Sequence changes in a minibinder against a bacterial NadR/Ttd14 AAA domain-containing protein

The target was a bacterial NadR/Ttd14 AAA domain-containing protein, possibly a single domain of it: MPLKQGRRCMQKIVLTGGPCAGKSTVLQALKQRYGNKVMVVPEAATMLMGSGFPMPGRDLPWSPAWQECLQKAICSLQCALEDACMLAARENGAEILVCDRGLLDGAAYTEGGLPAFQEKFGLDTAAAHARYARIVHLESVAVCAPHLYGTASNQVRFESVEEAAALDAKTRAAWQGHPAWQQVSGAGGMDRVVENVFRLVDAMLAKPVKRPVQGFPIPTLRAA

The starting binder had 63 residues: MSKRRKYTDEEWREFFDESQAELAEVEREQPGAGDPSDPSPEYGDLLDRQFARLMRRALEASR

Modelled complex:
């Protein structure tokens, strides 16, 4: 008798990694395999850039002030978007919300890494960690098999293997302090990566998070 | 002048125009690839790589 009638709570996780880690393929595979049990939070940065945010060279010159505005907007949107997707996931009976990157991914692009990112944007690491049950880092081909970089890709190559490996390392450093951080190896190719993520998600679905135990249920001020 | 400007306004414009052209090509080859609710893996990977490229350029420009 697993769990003795415990009520499930939604689990929110981050899928992250450097370039050529196969994140988009994994996200599609998750949607196809798990249907309505899994919902994806889209990447806040790409939503923002496609929605009329002012662009250097077109609307204004590039400046450090513009870059700060962009990063602040990404952080704010990320939090609001995740919260809105949690509401939608609950309405639709989803069990796992998978974020296409998360709040701390911006540290990979910040001079000085996570400490500088936290100070600059007023982020508390413990609060940021508490948003997510698990951080899943997909290891880039640039790290696990650098001589294969660009030959295994289905996409146009934008960065050198050294640049991709560095970004993978910075992304890992941004998240590795999370108590439930884990890496999925890029070795063995995309099919193996997808299989390993499925194994992780199957385990999460088999062991749902129990609701808080309080004896009798207490009415919440959120009538929801 | 001890410090050169990293990127001109025209270089920034070209950067974003190139990114848009790359997305347009994927959409041409895969109609519907850019559906926000269900982007194709190729389109999603391209967006992710374009963003990484943007942020790297912005970091370089901030120095």
């Amino acid at each position: 008798m697993p769990l003795k009638q415990g009520r499930r709570c939604m689990q929110k996780i981050v899928l992250t990694g450097g370039p050529c880690a196969g994140k988009s393929t994994v996200l599609q595979a998750l949607k196809q395999r798990y249907g309505n049990k899994v919902m994806v939070v889209p990447e806040a940065a790409t939503m923002l850039m496609g929605s009329g945010f002012p662009m250097p060279g077109r609307d204004l010159p590039w400046s450090p002030a513009w870059q700060e505005c962009l990063q602040k907007a990404i952080c704010s949107l990320q939090c609001a978007l995740e919260d809105a997707c949690m509401l939608a996931a609950r309405e639709n009976g989803a069990e796992i919300l998978v974020c296409d990157r998360g709040l701390l991914d911006g540290a990979a692009y910040t001079e000085g890494g996570l400490p500088a990112f936290q100070e600059k944007f007023g982020l508390d690491t413990a609060a940021a960690h508490a948003r997510y049950a698990r951080i899943v880092h997909l290891e880039s081909v640039a790290v696990c098999a650098p001589h294969l970089y660009g030959t295994a890709s289905n996409q146009v190559r934008f960065e050198s293997v050294e640049e991709a490996a560095a970004l993978d390392a910075k992304t890992r450093a941004a998240w590795q302090g999370h108590p439930a951080w884990q890496q999925v190896s890029g070795a063995g190719g995309m099919d193996r990566v997808v299989e390993n993520v499925f194994r992780l998600v199957d385990a999460m679905l088999a062991k749902p998070v129990k609701r808080p135990v309080q004896g009798f249920p207490i009415p919440t001020l959120r009538a929801a | 002048m001890s410090k050169r400007r990293k990127y001109t306004d025209e270089e920034w414009r070209e950067f974003f125009d190139e990114s848009q052209a790359e997305l347009a090509e994927v959409e041409r080859e895969q109609p519907g690839a850019g559906d926000p609710s269900d982007p194709s893996p190729e389109y999603g990977d391209l967006l992710d790589r374009q963003f990484a490229r943007l942020m790297r350029r912005a970091l370089e420009a901030s120095r």

All structures and effects described here were computed, and none was measured.

The first mutant combined F16E and E22R in helix 1 with A52M in helix 2. F16 had packed on the target's M55 and P56, E22 on its F158, and A52 on its Y109. Predicted affinity fell far below that of the starting design, which remained the current lead. M52 reached toward the target's G18, P19 and R101, but the binder shifted, and its W12 and E16 lost hydrophobic contacts. Placing a charge against a nonpolar patch may have contributed, although no change was isolated.

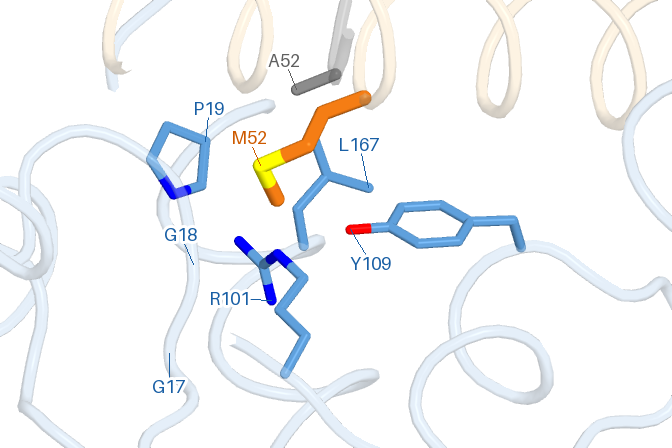
A52M beside target P19, R101 and Y109, with the old side chain gray, the new one orange and target residues blue. Here and below, any dashes link polar atoms that lie close in one sampled model; the text follows the consensus of the predictions, so the two can differ.

A61L altered a residue near the end of helix 2 that rested on the target's W62. The model suggested that this mutant would bind much less avidly. Leucine still touched W62, and small rearrangements elsewhere did not explain so large a loss. The site may have had little room for a branched side chain.

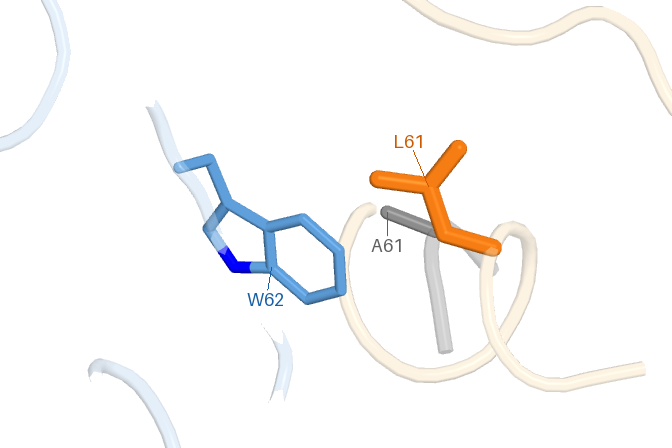
A61L beside target W62.

The next mutant carried E42R, A52L and L59F in helix 2, with R63K at the C terminus. A52 had packed on the target's Y109, E42 and L59 had only grazed the target, and R63 had formed a salt bridge with its E111. The predicted result was poorer binding. The bridge disappeared, and L52 left Y109 for the target's G18, P19 and R101. Both mutants with a larger residue 52 had now fared worse, suggesting limited space there.

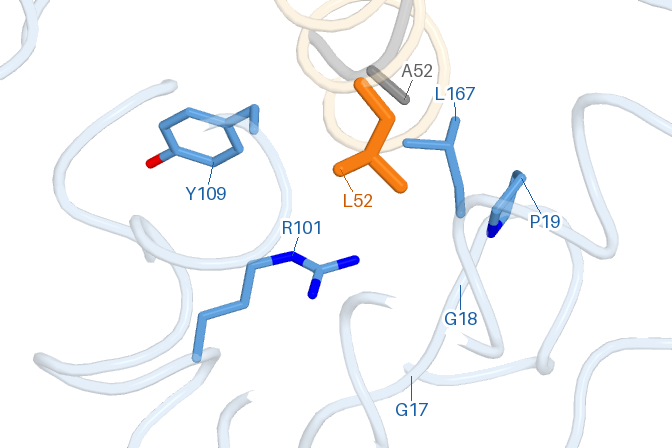
A52L beside target P19, R101 and Y109.

A58N changed a helix 2 alanine that lay against the target's Q67. The mutant was predicted to be an improved binder and became the current lead. Asparagine kept that contact and added a hydrogen bond to the target's W62. Its short amide apparently suited a site with a polar partner within reach.

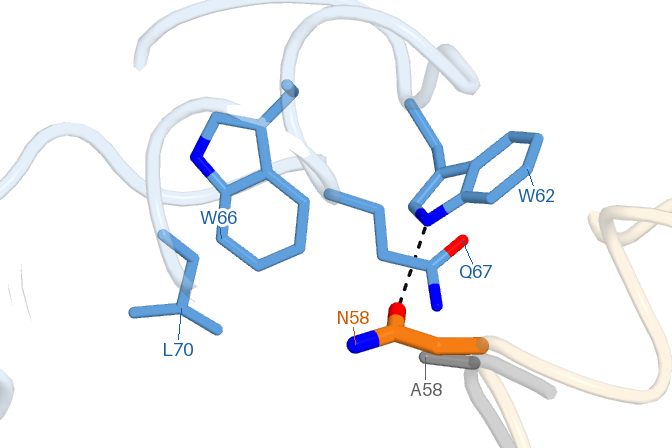
A58N beside target W62, W66, Q67 and L70.

E18A removed a helix 1 glutamate that had no persistent contact with the target. Computed affinity stood below that of the current lead. Alanine made no contact either, but the binder shifted and N58 lost its hydrogen bond. The effect seemed indirect, and the contacts did not reveal its origin.

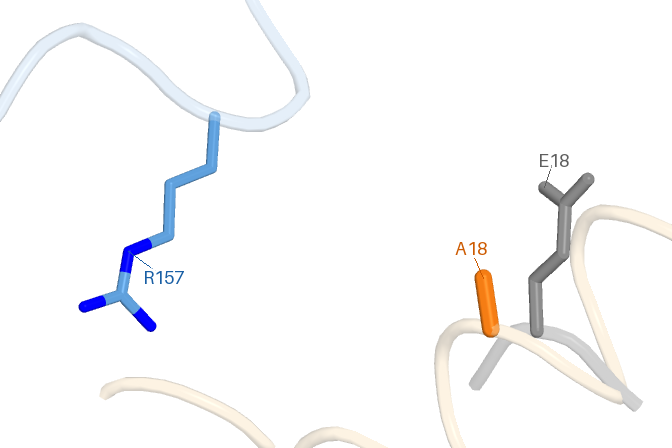
E18A with target R157.

D9N in helix 1 was combined with D48Y and R56K in helix 2. D9 had touched the target's G57 and P61, D48 had formed salt bridges with its K23 and R101, and R56 had paired with its E163. This mutant was expected to bind less avidly. N9 and K56 kept similar roles, whereas Y48 traded both bridges for packing around the target's P19 and a hydrogen bond to its Y109. These probably failed to replace a carboxylate between two positive charges.

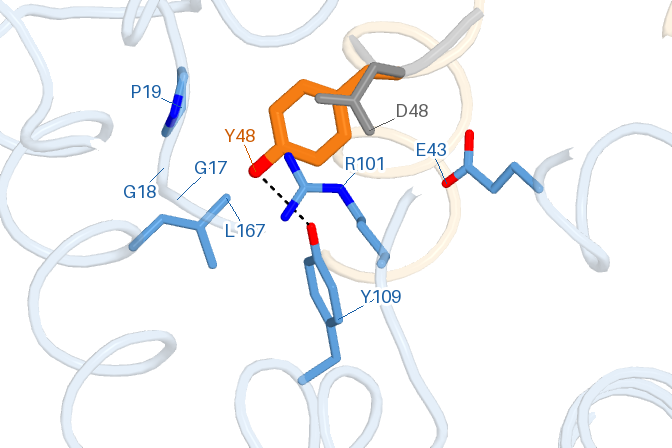
D48Y beside target P19, E43, R101 and Y109.

G44A, D45E and S62G all fell in helix 2. G44 had brushed the target's S24, D45 had hydrogen-bonded to S24 through both backbone and side chain, and S62 had packed on the target's W62. Predicted binding was essentially unaffected, and the changes were not kept. E45 retained the backbone bond, which does not require a particular side chain, and G62 largely withdrew from W62. The lost contacts were either minor or offset by gains at binder L46 and R49.

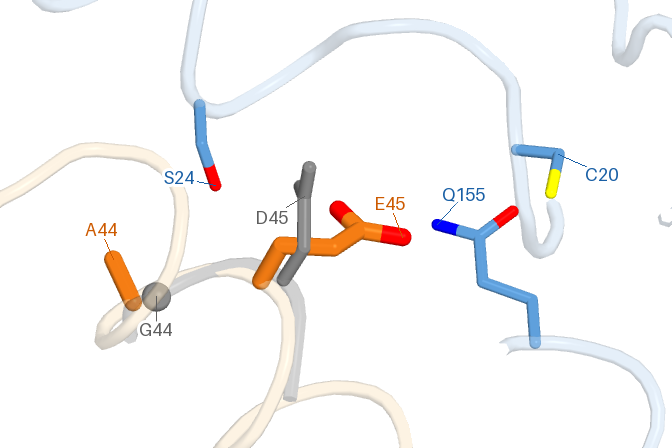
D45E and G44A beside target C20, S24 and Q155.

P41Q replaced a proline at the start of helix 2 that packed on the target's S24 and Q28. The model rated the mutant an impaired binder. Glutamine kept only the Q28 contact, and binder D48 came near the target's like-charged D100. The rigid proline ring may have both fitted this surface and helped to start the helix.

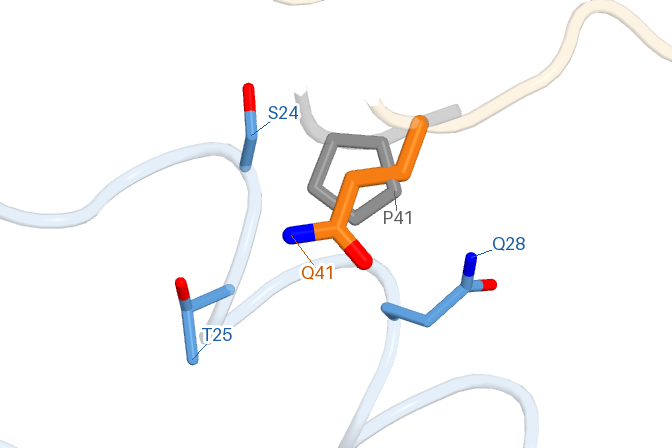
P41Q beside target S24, T25 and Q28.

Another mutant joined D9S and F16W in helix 1 to D48Y and R49I in helix 2. D9 had touched the target's G57 and P61, F16 its M55 and P56, and R49 its F158, while D48 had bridged its K23 and R101. Predicted affinity was lower than that of the current lead. I49 added packing on the target's V156, but W16 lost P56, S9 scarcely reached P61, and Y48 again gave up both bridges. The repeated loss of the aspartate was a plausible cause.

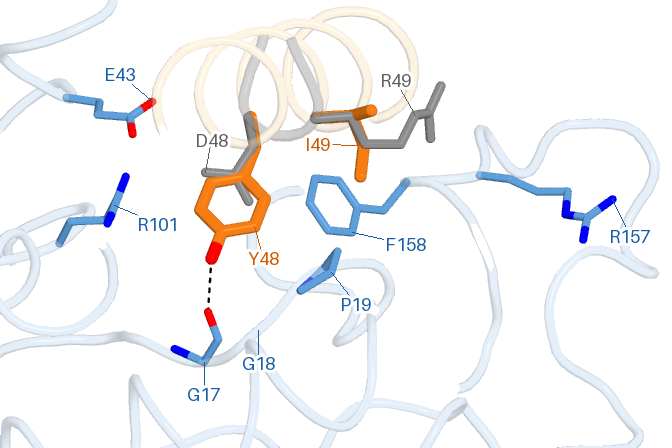
D48Y and R49I beside target P19, R101, R157 and F158.

R13Y in helix 1 was tested with R49Q and F51Y in helix 2. R13 had packed on the target's G57, R49 on its F158, and F51 on its A45 and I74. The mutant was expected to bind about as before and was not adopted. Y13 gained the target's R58 and Q49 kept F158, while Y51 lost I74. Small gains and losses may have cancelled.

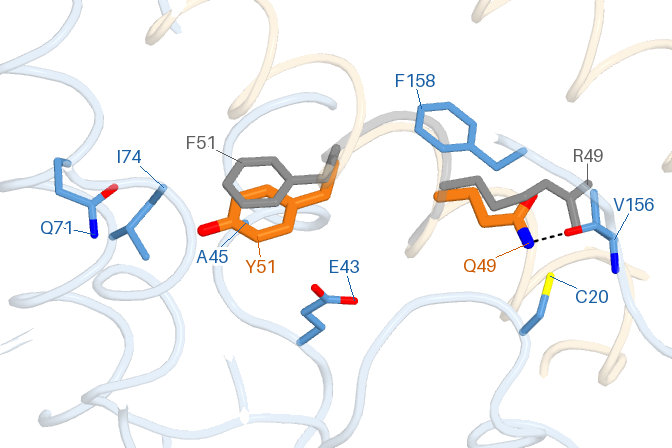
F51Y and R49Q beside target A45, I74 and F158.

G44N and R49N in helix 2 were combined with the terminal R63K. G44 had barely reached the target's S24, R49 had packed on its F158, and R63 had paired with its E111. The prediction was improved binding, and this mutant became the current lead. N44 hydrogen-bonded to the target's S24 and D100, and binder F51 gained packing on the target's M49 and Y109. Since N49 and K63 both gave up contacts, the amide at 44 was the likeliest source of the gain.

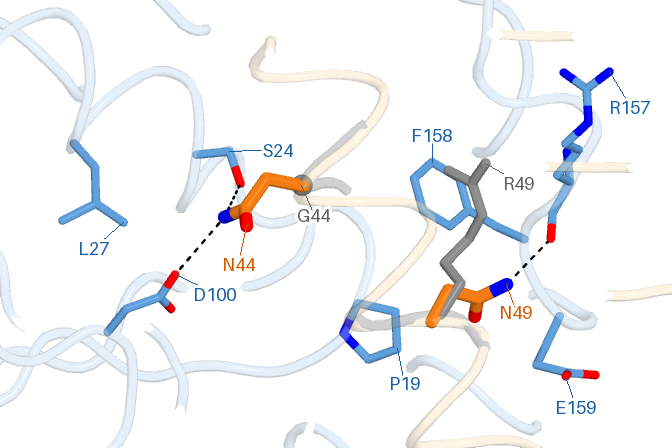
R49N and G44N beside target S24, D100, R157 and F158.

The following mutant carried D9N in helix 1 with N49A and R56A in helix 2. D9 had packed on the target's P61, N49 had grazed its R157 and F158, and R56 had bridged its E159 and E163. The model judged it an equivalent binder, and it was not retained. N9 added the target's G57, A49 made little contact, and A56 made none. The salt bridges at 56 thus appeared dispensable, perhaps because water competes well for surface charges.

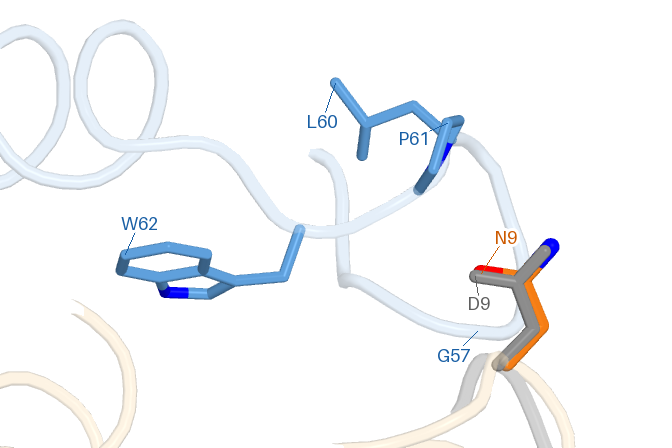
D9N beside target G57, L60, P61 and W62.

M55K changed a helix 2 methionine that packed on the target's Q71 and Y109. Modelled affinity dropped below that of the current lead. Lysine kept Y109 but lost Q71, and binder F51 and A52 both came away from Y109. A charged tip was probably ill suited to this largely nonpolar cluster.

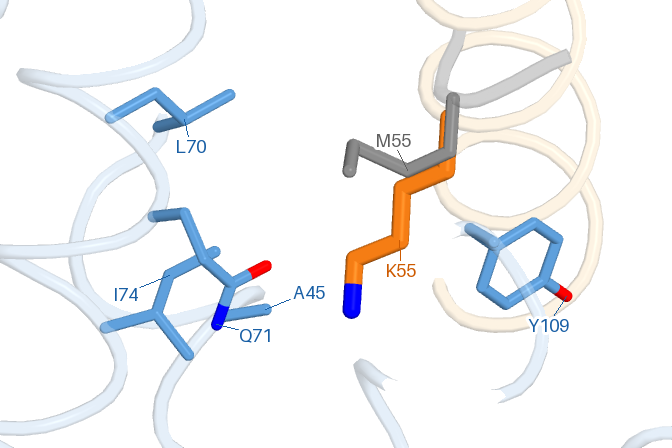
M55K beside target L70, Q71, I74 and Y109.

D9P in helix 1 accompanied N44G and R56L in helix 2. D9 had touched the target's P61, N44 had bonded to its S24 and D100, and R56 had bridged its E159 and E163. The mutant was predicted to bind less avidly. L56 packed on the target's Y109, F158 and L167, but P9 lost P61 and G44 lost both hydrogen bonds. This fitted a useful role for N44, although the proline could also have disturbed helix 1.

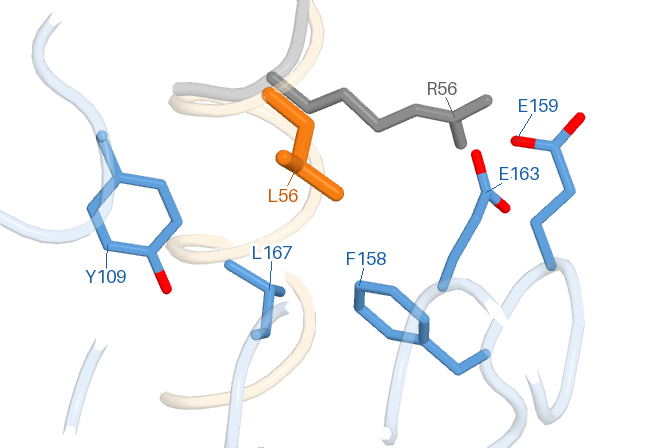
R56L beside target Y109, F158, E163 and L167.

R5V in the N-terminal loop was combined with D9K in helix 1 and with L46I and R53P in helix 2. R5 and D9 had lain near the target's P61, L46 had made no lasting contact, and R53 had hydrogen-bonded to the backbone of the target's R157. The computed outcome was far poorer binding. The binder could not be placed reliably, so no new contacts could be assigned. Proline lacks the backbone NH needed in mid-helix, making R53P the main suspect.

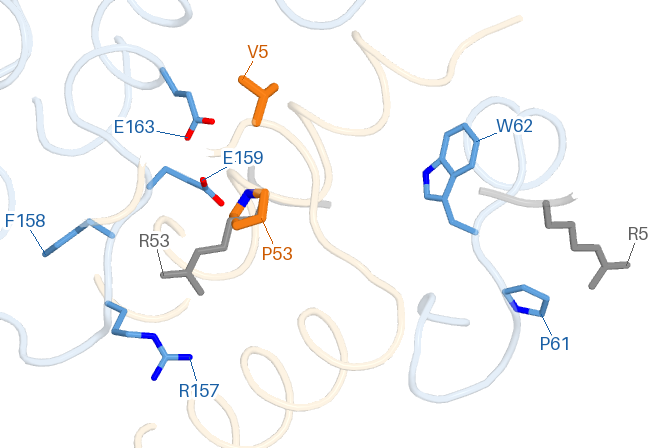
R53P and R5V with target P61, W62, R157 and F158.

S37W and D38N, in the loop between the helices, were tested with R56A and L59Q in helix 2. S37 had made no stable contact, D38 had paired with the target's K31, R56 had bridged its E159 and E163, and L59 had grazed its Y109 and E111. The mutant was predicted to be an improved binder and became the current lead. W37 packed on the target's P42, M47, L81 and C85 and formed a backbone hydrogen bond with K31, while Q59 bonded to the backbone of Y109. Covering this hydrophobic patch plausibly outweighed the salt bridges lost at 38 and 56, though no change was tested alone.

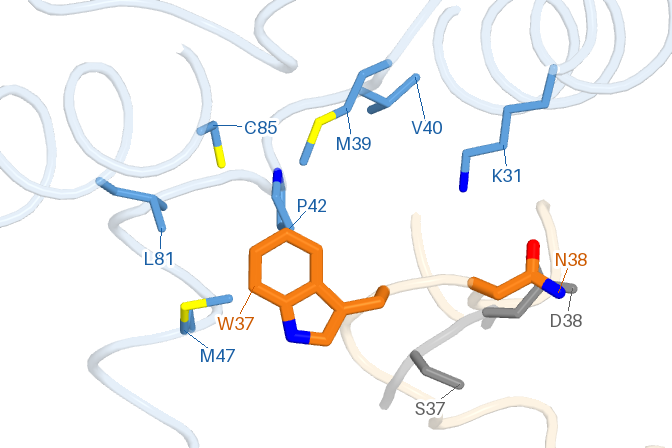
S37W and D38N beside target K31, P42, M47, L81 and C85.

This design was the best overall. It carried S37W, D38N, G44N, R49N, R56A, A58N, L59Q and R63K, and was predicted, with a confidently modelled interface, to bind far better than the starting design.

Its sequence was: MSKRRKYTDEEWREFFDESQAELAEVEREQPGAGDPWNPSPEYNDLLDNQFARLMARNQEASK

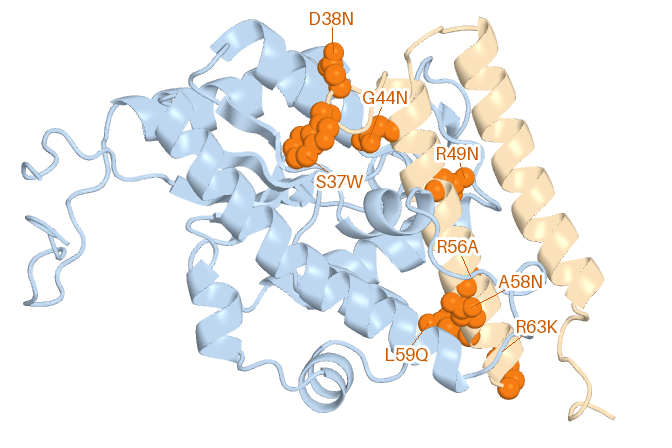
The final complex, with the target pale blue, the binder pale orange and the changed side chains as orange spheres.

The predictions favored a binder with nonpolar packing at W12, F16, F51 and M55, a large aromatic residue at 37 over the target's P42, M47, L81 and C85, and proline at 41. They also favored short amides at 44 and 58, facing the target's S24, D100 and W62, possibly glutamine at 59, and an aspartate at 48 between the target's K23 and R101. Positions 49, 56 and 63 did not appear to need arginine. Single changes argued against leucine at 61, lysine at 55, glutamine at 41 and alanine at 18. Combined changes argued, less certainly, against bulk at 52, tyrosine at 48, a charge at 16 and proline in the middle of helix 2.